# A minibinder against a PemK/MazF family toxin

The target is a type II toxin-antitoxin system PemK/MazF family toxin from Alphaproteobacteria.

Target sequence: MSGYVPDAGDIIWIDMSPQAGQETAFRHPAVVLTPSYYSVATGLALIVPMTTKAKGGSFEVPMRGEQRAKGVVLANELRTVDYAARNAEKFDRCPSDVLRTIRDIGEALVRGE

Starting binder: MSKIERLRKEFLEQFANDDIVLYWIFFHAGLKEEAKEQLRKILKELPEKTRGFFKRALKELEAQ

Predicted complex (target, then binder):
Amino acid sequence: MSGYVPDAGDIIWIDMSPQAGQETAFRHPAVVLTPSYYSVATGLALIVPMTTKAKGGSFEVPMRGEQRAKGVVLANELRTVDYAARNAEKFDRCPSDVLRTIRDIGEALVRGE
Amino acid sequence: MSKIERLRKEFLEQFANDDIVLYWIFFHAGLKEEAKEQLRKILKELPEKTRGFFKRALKELEAQ
């Protein structure tokens, strides 16, 4: 196992190829939503991807300008990943208010608000 | 179907085959019964090495 365990609010590079075959390394930035104790227990993390190509959609949450990570978070594109198999690597931190906004979007839709 | 109902349906359908994502969505939305149902599905499918967390999560929700 690598030494990195994702924690809520980490911004990571992660391989996003369709398979975890790693023949073609496609590195994509993503925000980790799950706490490290979940990842330790399961080997999994819940993530949402980031993109620099904002389309102005209601699920896009802008990342603040002081982070190295730039762009918007696609808060509706939740994924469960095997973070070790996909070579997850932390490179930044998501501000707590951005993280809260990401979570609030999904919760509001499910409640019908 | 209203626009909001359509958006919710489309959102949830993205995850029709991802019981873990659905669990986290329902749990954080406070939809306890839906979260328990997803946990039961997860526990039927997971290999032994990852079930401890979800088994404890189900037990805790059932005790509420």

All structures and effects on binding described here are computed, and none has been measured.

## Helix 1 and the centre of helix 2

The first mutant, R8→K/Q14→K, is predicted to bind more weakly than the starting design, which remains the running best. Both positions lie in the binder's helix 1. R8 rests against target V110 and hydrogen-bonds to its backbone, while Q14 bonds to the backbone of target N76. Lysine can also donate hydrogen bonds, but its single amino group may not reproduce the geometry of a flat guanidinium or amide. The mutant cannot be placed reliably on the target, and the effects of the two swaps cannot be separated.

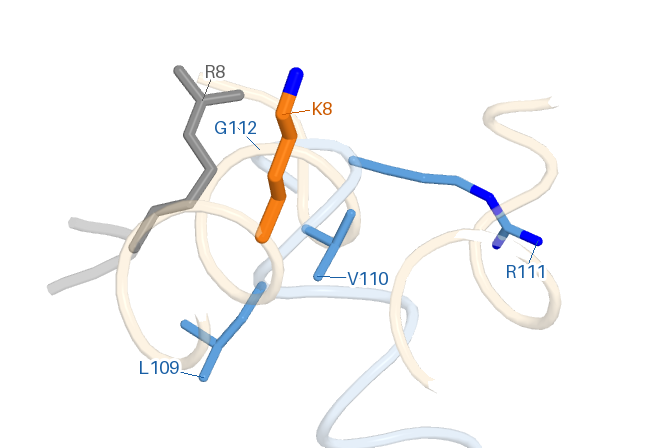
R8→K, overlaid on the earlier design's pose, with the old side chain in gray, the new one in orange and target L109, V110, R111 and G112 in blue. Throughout, dashed lines are the polar contacts of just the one model drawn; the discussion ignores those that don't recur across predictions.

Following V21→Y, the modelled complex is less stable. V21, in the binder's helix 2, nestles against target L46, L78 and R79. Tyrosine adds a large ring and a hydroxyl where a compact branched side chain meets two leucines. Crowding is a plausible cause, although no dependable structure shows where the ring goes.

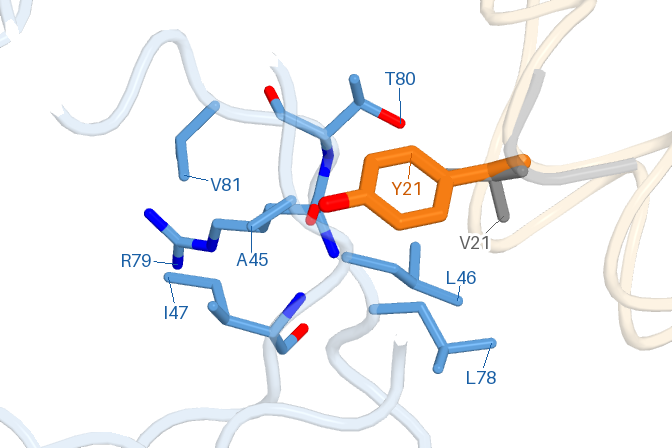
V21→Y, overlaid on the earlier design's pose, near target L46, L78, R79 and T80.

For the binder in complex with the target, V21→E/I25→M is a change that reduces predicted affinity. Binder I25 sits one turn beyond V21 and touches target L78 and V110, extending the same nonpolar face. Glutamate would bring a charge among leucines, and methionine trades a branched side chain for a flexible one. Either could contribute, and the mutant's binding geometry is uncertain.

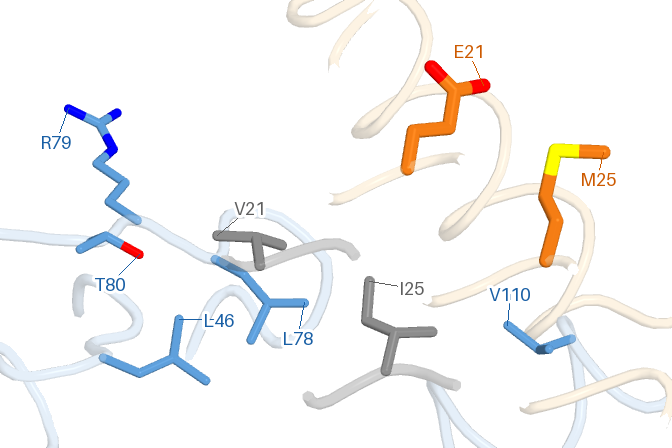
V21→E/I25→M, overlaid on the earlier design's pose, with target L46, L78, R79 and V110.

## The binder's N-terminus and the target's C-terminus

If I4→P is made, binding is predicted to be far better, and this mutant becomes the running best. Position 4 lies near the beginning of helix 1, where isoleucine and proline both contact target G112. Binder R8 now reaches G112 as well, while binder F11 loses its contact with target V110. Proline is often tolerated in a helix's first turn, where its missing amide hydrogen costs little. Its rigidity may settle this end of the binder against the target's tail, though the modest contact changes do not fully explain so large a gain.

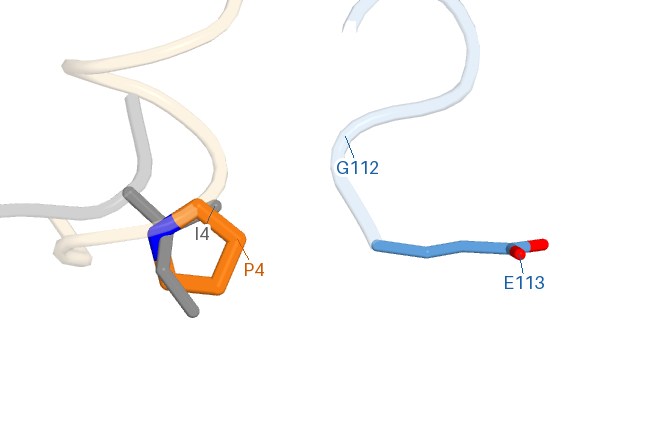
I4→P beside target G112 and E113.

Where L7→D is made, computed affinity falls steeply. L7, in helix 1, only grazes target F59 and L109, yet with aspartate the binder has no well-defined position on the target. The cost may come from putting a charge near nonpolar groups or from disturbing the helix, since aspartate favors helical structure less than leucine does.

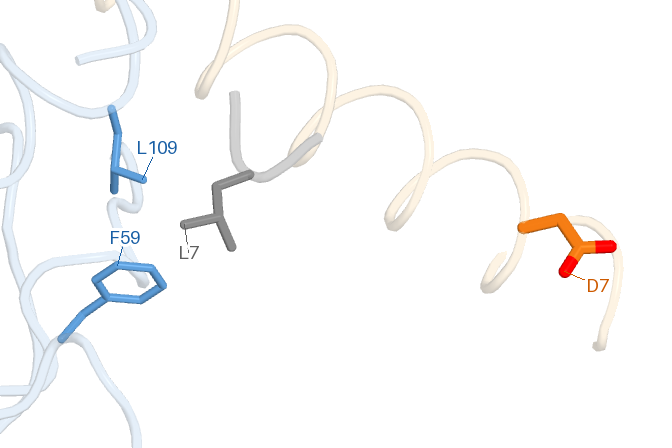
L7→D, overlaid on the earlier design's pose, with target F59 and L109.

The binder with R8→F is predicted to underperform the running best by a wide margin. Binder R8 lies along target L109, V110 and G112 and hydrogen-bonds to the V110 backbone. Phenylalanine offers packing surface but no side-chain donor. No trustworthy arrangement emerges for the mutant, but the outcome suggests that bulk alone cannot replace arginine's long stem and polar tip.

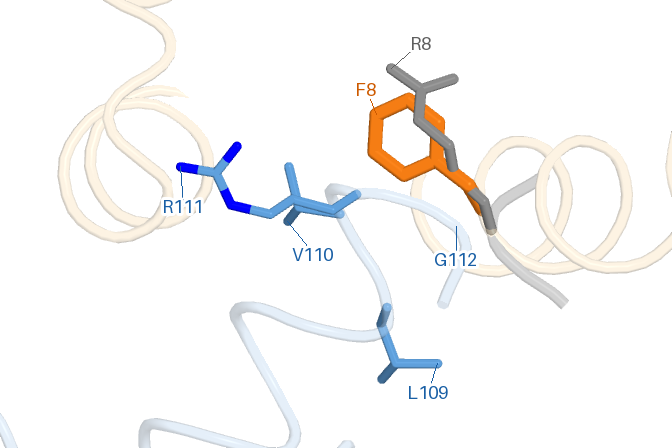
R8→F with target L109, V110, R111 and G112.

## Around the target's T42 and the N76–T80 segment

The next mutant, L7→D/T50→R, is expected to bind far more weakly than the running best. T50, in the binder's helix 4, touches target T42 in the starting design but has no persistent partner in the running best. The mutant's contacts are unresolved. Because L7→D alone is already very costly in this background, the result says little about arginine at position 50.

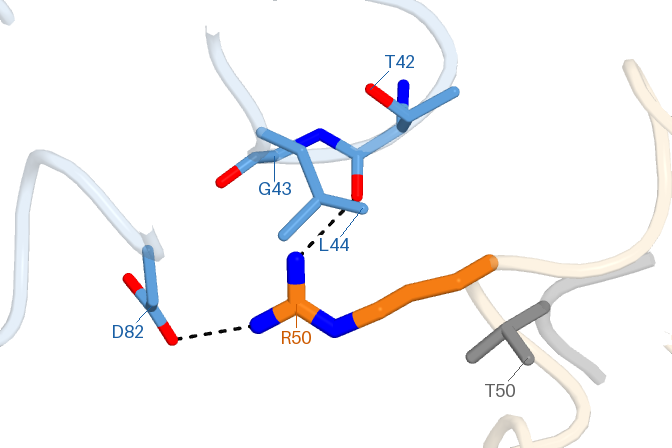
T50→R with target T42, G43, L44 and D82.

Following D18→N, the complex is computed to be much less stable. Position 18 lies in the binder loop between helices 1 and 2, and both side chains merely brush target T80, so the contacts do not explain the loss. The swap preserves size while removing a negative charge. That charge might help to stabilize the start of helix 2, a common role for aspartate.

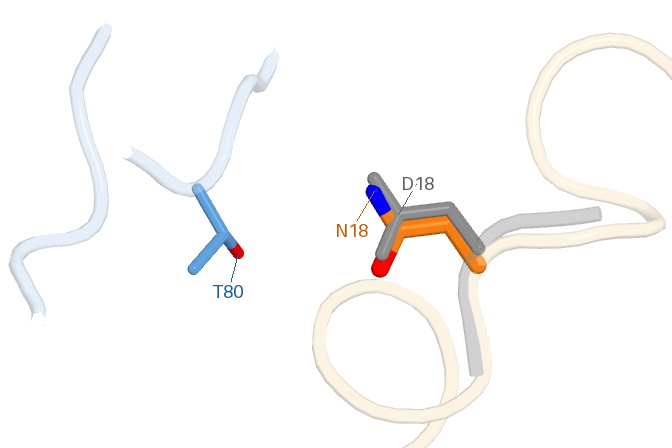
D18→N beside target T80.

In the modelled complex, F15→H is an affinity-enhancing change, and it joins P4 in the running best. F15, in helix 1, simply leans on target L78. Histidine keeps that contact and adds hydrogen bonds to the backbone of target N76 and L78. Binder D18 also gains hydrogen bonds to target T80, and binder W24 exchanges target Y38 for L33. A ring bearing polar nitrogens seems well suited to a site where accessible backbone lies beside a nonpolar side chain.

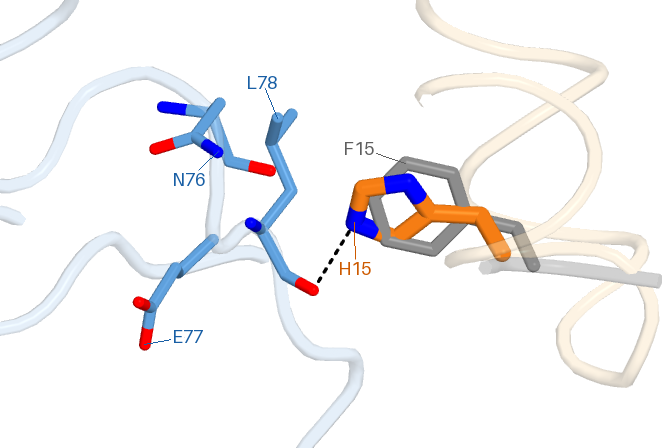
F15→H with target N76, E77 and L78.

## The flanks of the interface: helices 1 and 4

If L7→D is made now, predicted binding is better, and D7 is carried forward with P4 and H15. Aspartate contacts target F59, as leucine does in this background. Binder H15 gains a contact with target E77. Meanwhile binder P4 parts from target G112, binder I25 parts from target L78, and binder Q14 loses its bond to the target N76 backbone.

These changes offer no clear reason for the gain. The only sequence difference from the earlier L7→D single mutant is H15, so the effect of position 7 depends on position 15. One possibility is that the histidine's hydrogen bonds steady helix 1 enough to accommodate aspartate.

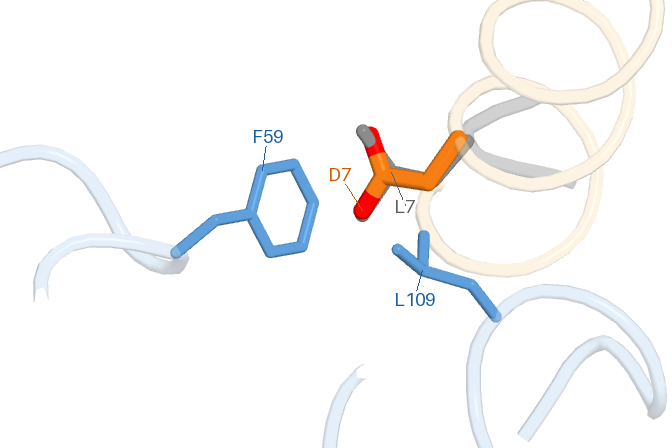
L7→D with target F59 and L109.

Where R8→K is made alone, predicted affinity slips. Lysine retains the packing against target L109, V110 and G112, and even the hydrogen bond to the V110 backbone. With partners and charge unchanged, the difference must be subtler, perhaps arginine's broader tip or its more versatile hydrogen bonding.

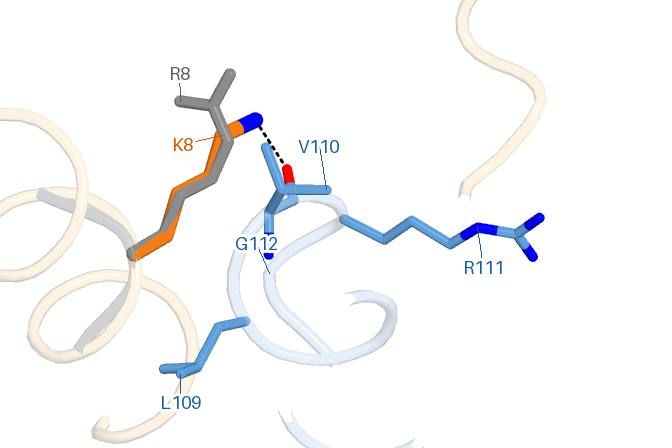
R8→K with target L109, V110, R111 and G112.

The binder with F53→Q falls far short of the running best in computed binding. F53, in helix 4, covers target Y38, A41 and T42 along one face of a helix. Glutamine manages only a glancing contact with A41. This patch appears to need the broad nonpolar surface of a ring, which a slender polar side chain cannot supply.

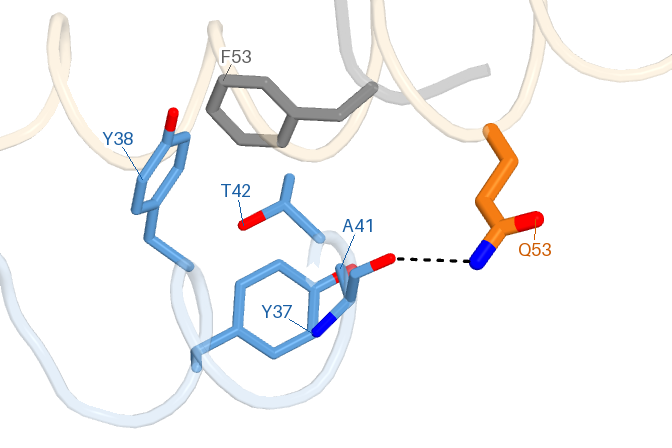
F53→Q with target Y37, Y38, A41 and T42.

## The surface spanning target L78 and V110

The mutant P4→Y/F11→V is predicted to bind far more weakly than the running best. Binder P4 at this stage touches target E113, while F11, in helix 1, spans target N76, L78, L109 and V110. Valine is probably too short to bridge those two segments, and tyrosine removes proline's backbone constraint. The mutant has no convincing placement, and neither swap can be singled out.

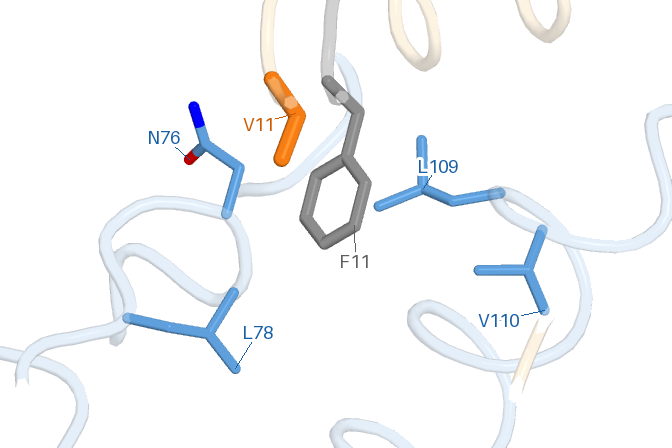
F11→V with target N76, L78, L109 and V110.

Following H15→F/I25→Y, the predicted complex is much less stable. Binder H15 contacts target E77 and L78 and forms a hydrogen bond to the N76 backbone that a phenylalanine side chain cannot make. Binder I25 fits against target G106 and V110, where a tyrosine may be too large. The earlier comparison at position 15 suggests that the reversal contributes, but the new contacts are uncertain and the share due to Y25 is unknown.

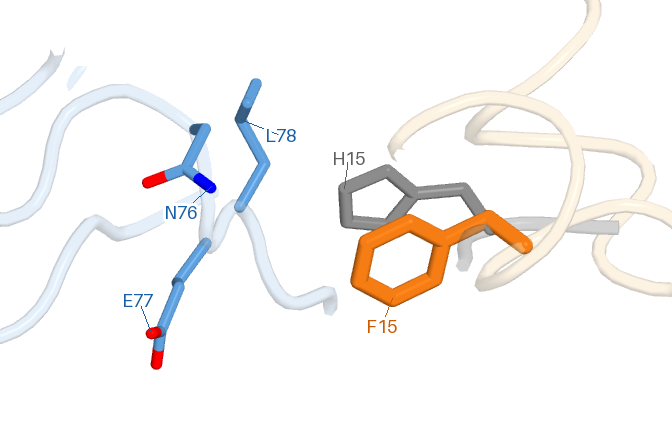
H15→F, overlaid on the earlier design's pose, with target N76, E77 and L78.

For the bound design, A29→M sharply reduces computed affinity. A29, in helix 2, touches target E107 and R111, and its backbone hydrogen-bonds to R111. Methionine adds a contact with target V110 but loses that bond.

The changes spread across the interface. Binder P4, Q14 and W24 recover earlier contacts, while binder H15 leaves target E77, binder I25 leaves target G106, and binder D18 loses a hydrogen bond to target T80. The longer side chain may shift the whole binder, whereas alanine permits a close approach.

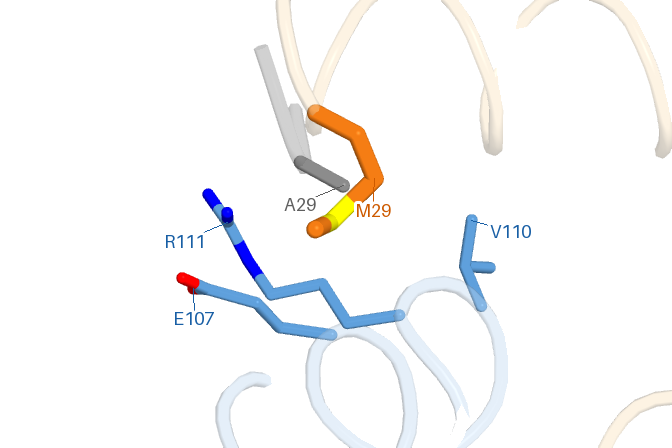
A29→M with target E107, V110 and R111.

If R8→N is made, binding is expected to be far poorer. Asparagine can donate hydrogen bonds, but it is uncharged and probably too short to follow arginine along target L109, V110 and G112. How this mutant sits on the target is unclear. Together with the lysine and phenylalanine mutants, it suggests that position 8 needs both length and a positively charged donor group.

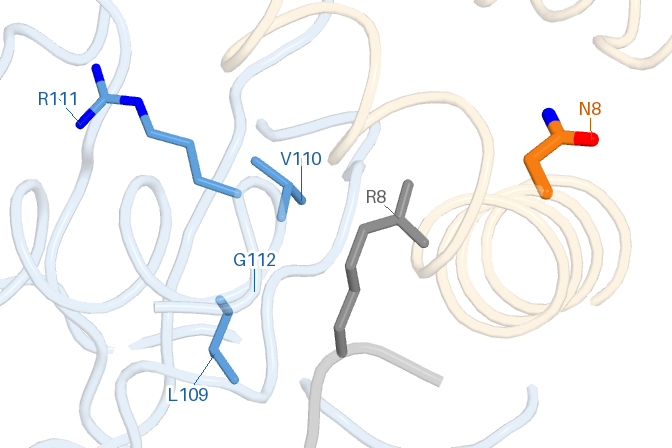
R8→N, overlaid on the earlier design's pose, with target L109, V110, R111 and G112.

## The start of helix 2 and the face of helix 4

Where D19→P/T50→R is made, predicted affinity climbs, and both swaps enter the running best. Position 19, at the start of helix 2, makes no lasting target contact as either residue, although proline may stiffen that turn. Binder T50 touches only target T42 in this background. Arginine hydrogen-bonds to the T42 backbone, lies against target L44 and forms a salt bridge with target D82. Elsewhere, binder K3 gains a hydrogen bond to target S58, and binder I25 regains target L78. The arginine offers the more visible explanation, but no mutant isolates its contribution from that of P19.

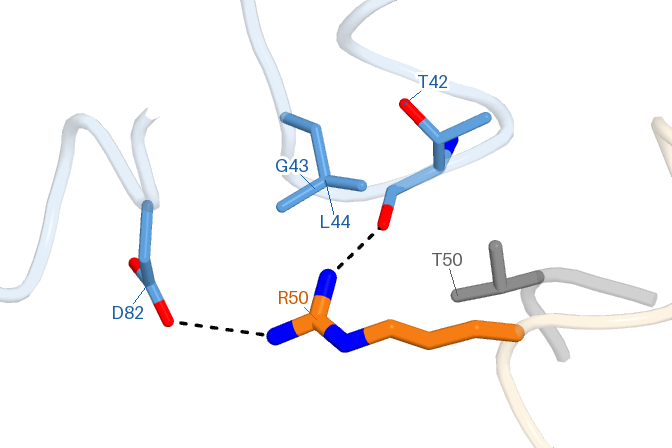
T50→R with target T42, G43, L44 and D82.

## The whole interface

The best design of the series carries I4→P/L7→D/F15→H/D19→P/T50→R. It is predicted to bind far better than the starting design, and its interface is modelled with confidence.

Final binder: MSKPERDRKEFLEQHANDPIVLYWIFFHAGLKEEAKEQLRKILKELPEKRRGFFKRALKELEAQ

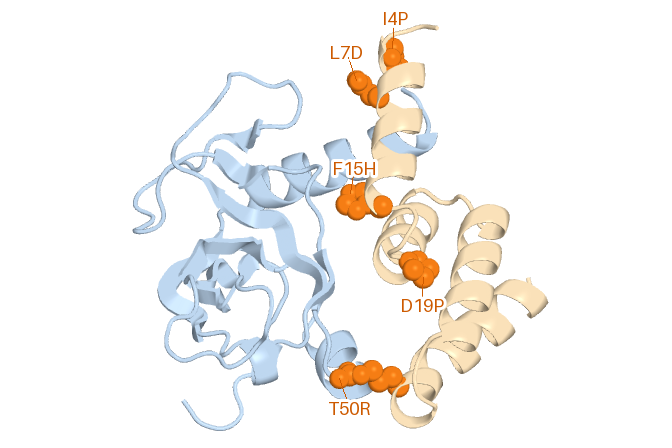
The whole final complex, with the target in pale blue, the binder in pale orange and the side chains that differ from the start as orange spheres.

The predictions favor a nonpolar centre with closely matched side-chain sizes. Binder F11 bridges target L78 and V110, the branched V21 and I25 together cover target L46, L78, G106 and V110, and an aromatic ring at binder position 53 lies over target Y38, A41 and T42. Binder W24, F26 and F54 add packing, though no mutant tests them. Position 29 fares better small, with its backbone bonded to target R111.

Around this centre, the predictions favor polar groups, several of which reach the target's backbone: arginine at 8 for target V110, histidine at 15 for target N76, and aspartate at 18 beside target T80. Proline suits position 4. Arginine at 50, facing target D82, is favored in combination with P19, and aspartate at 7 is favored only once H15 is present.

The models argue against replacing R8, neutralizing D18, enlarging A29 or exchanging the F53 ring for a polar amide. They also disfavor a bulky ring at position 21. On the weaker evidence of paired swaps, they discourage a negative charge at 21, a short side chain at 11 and a large aromatic at 25.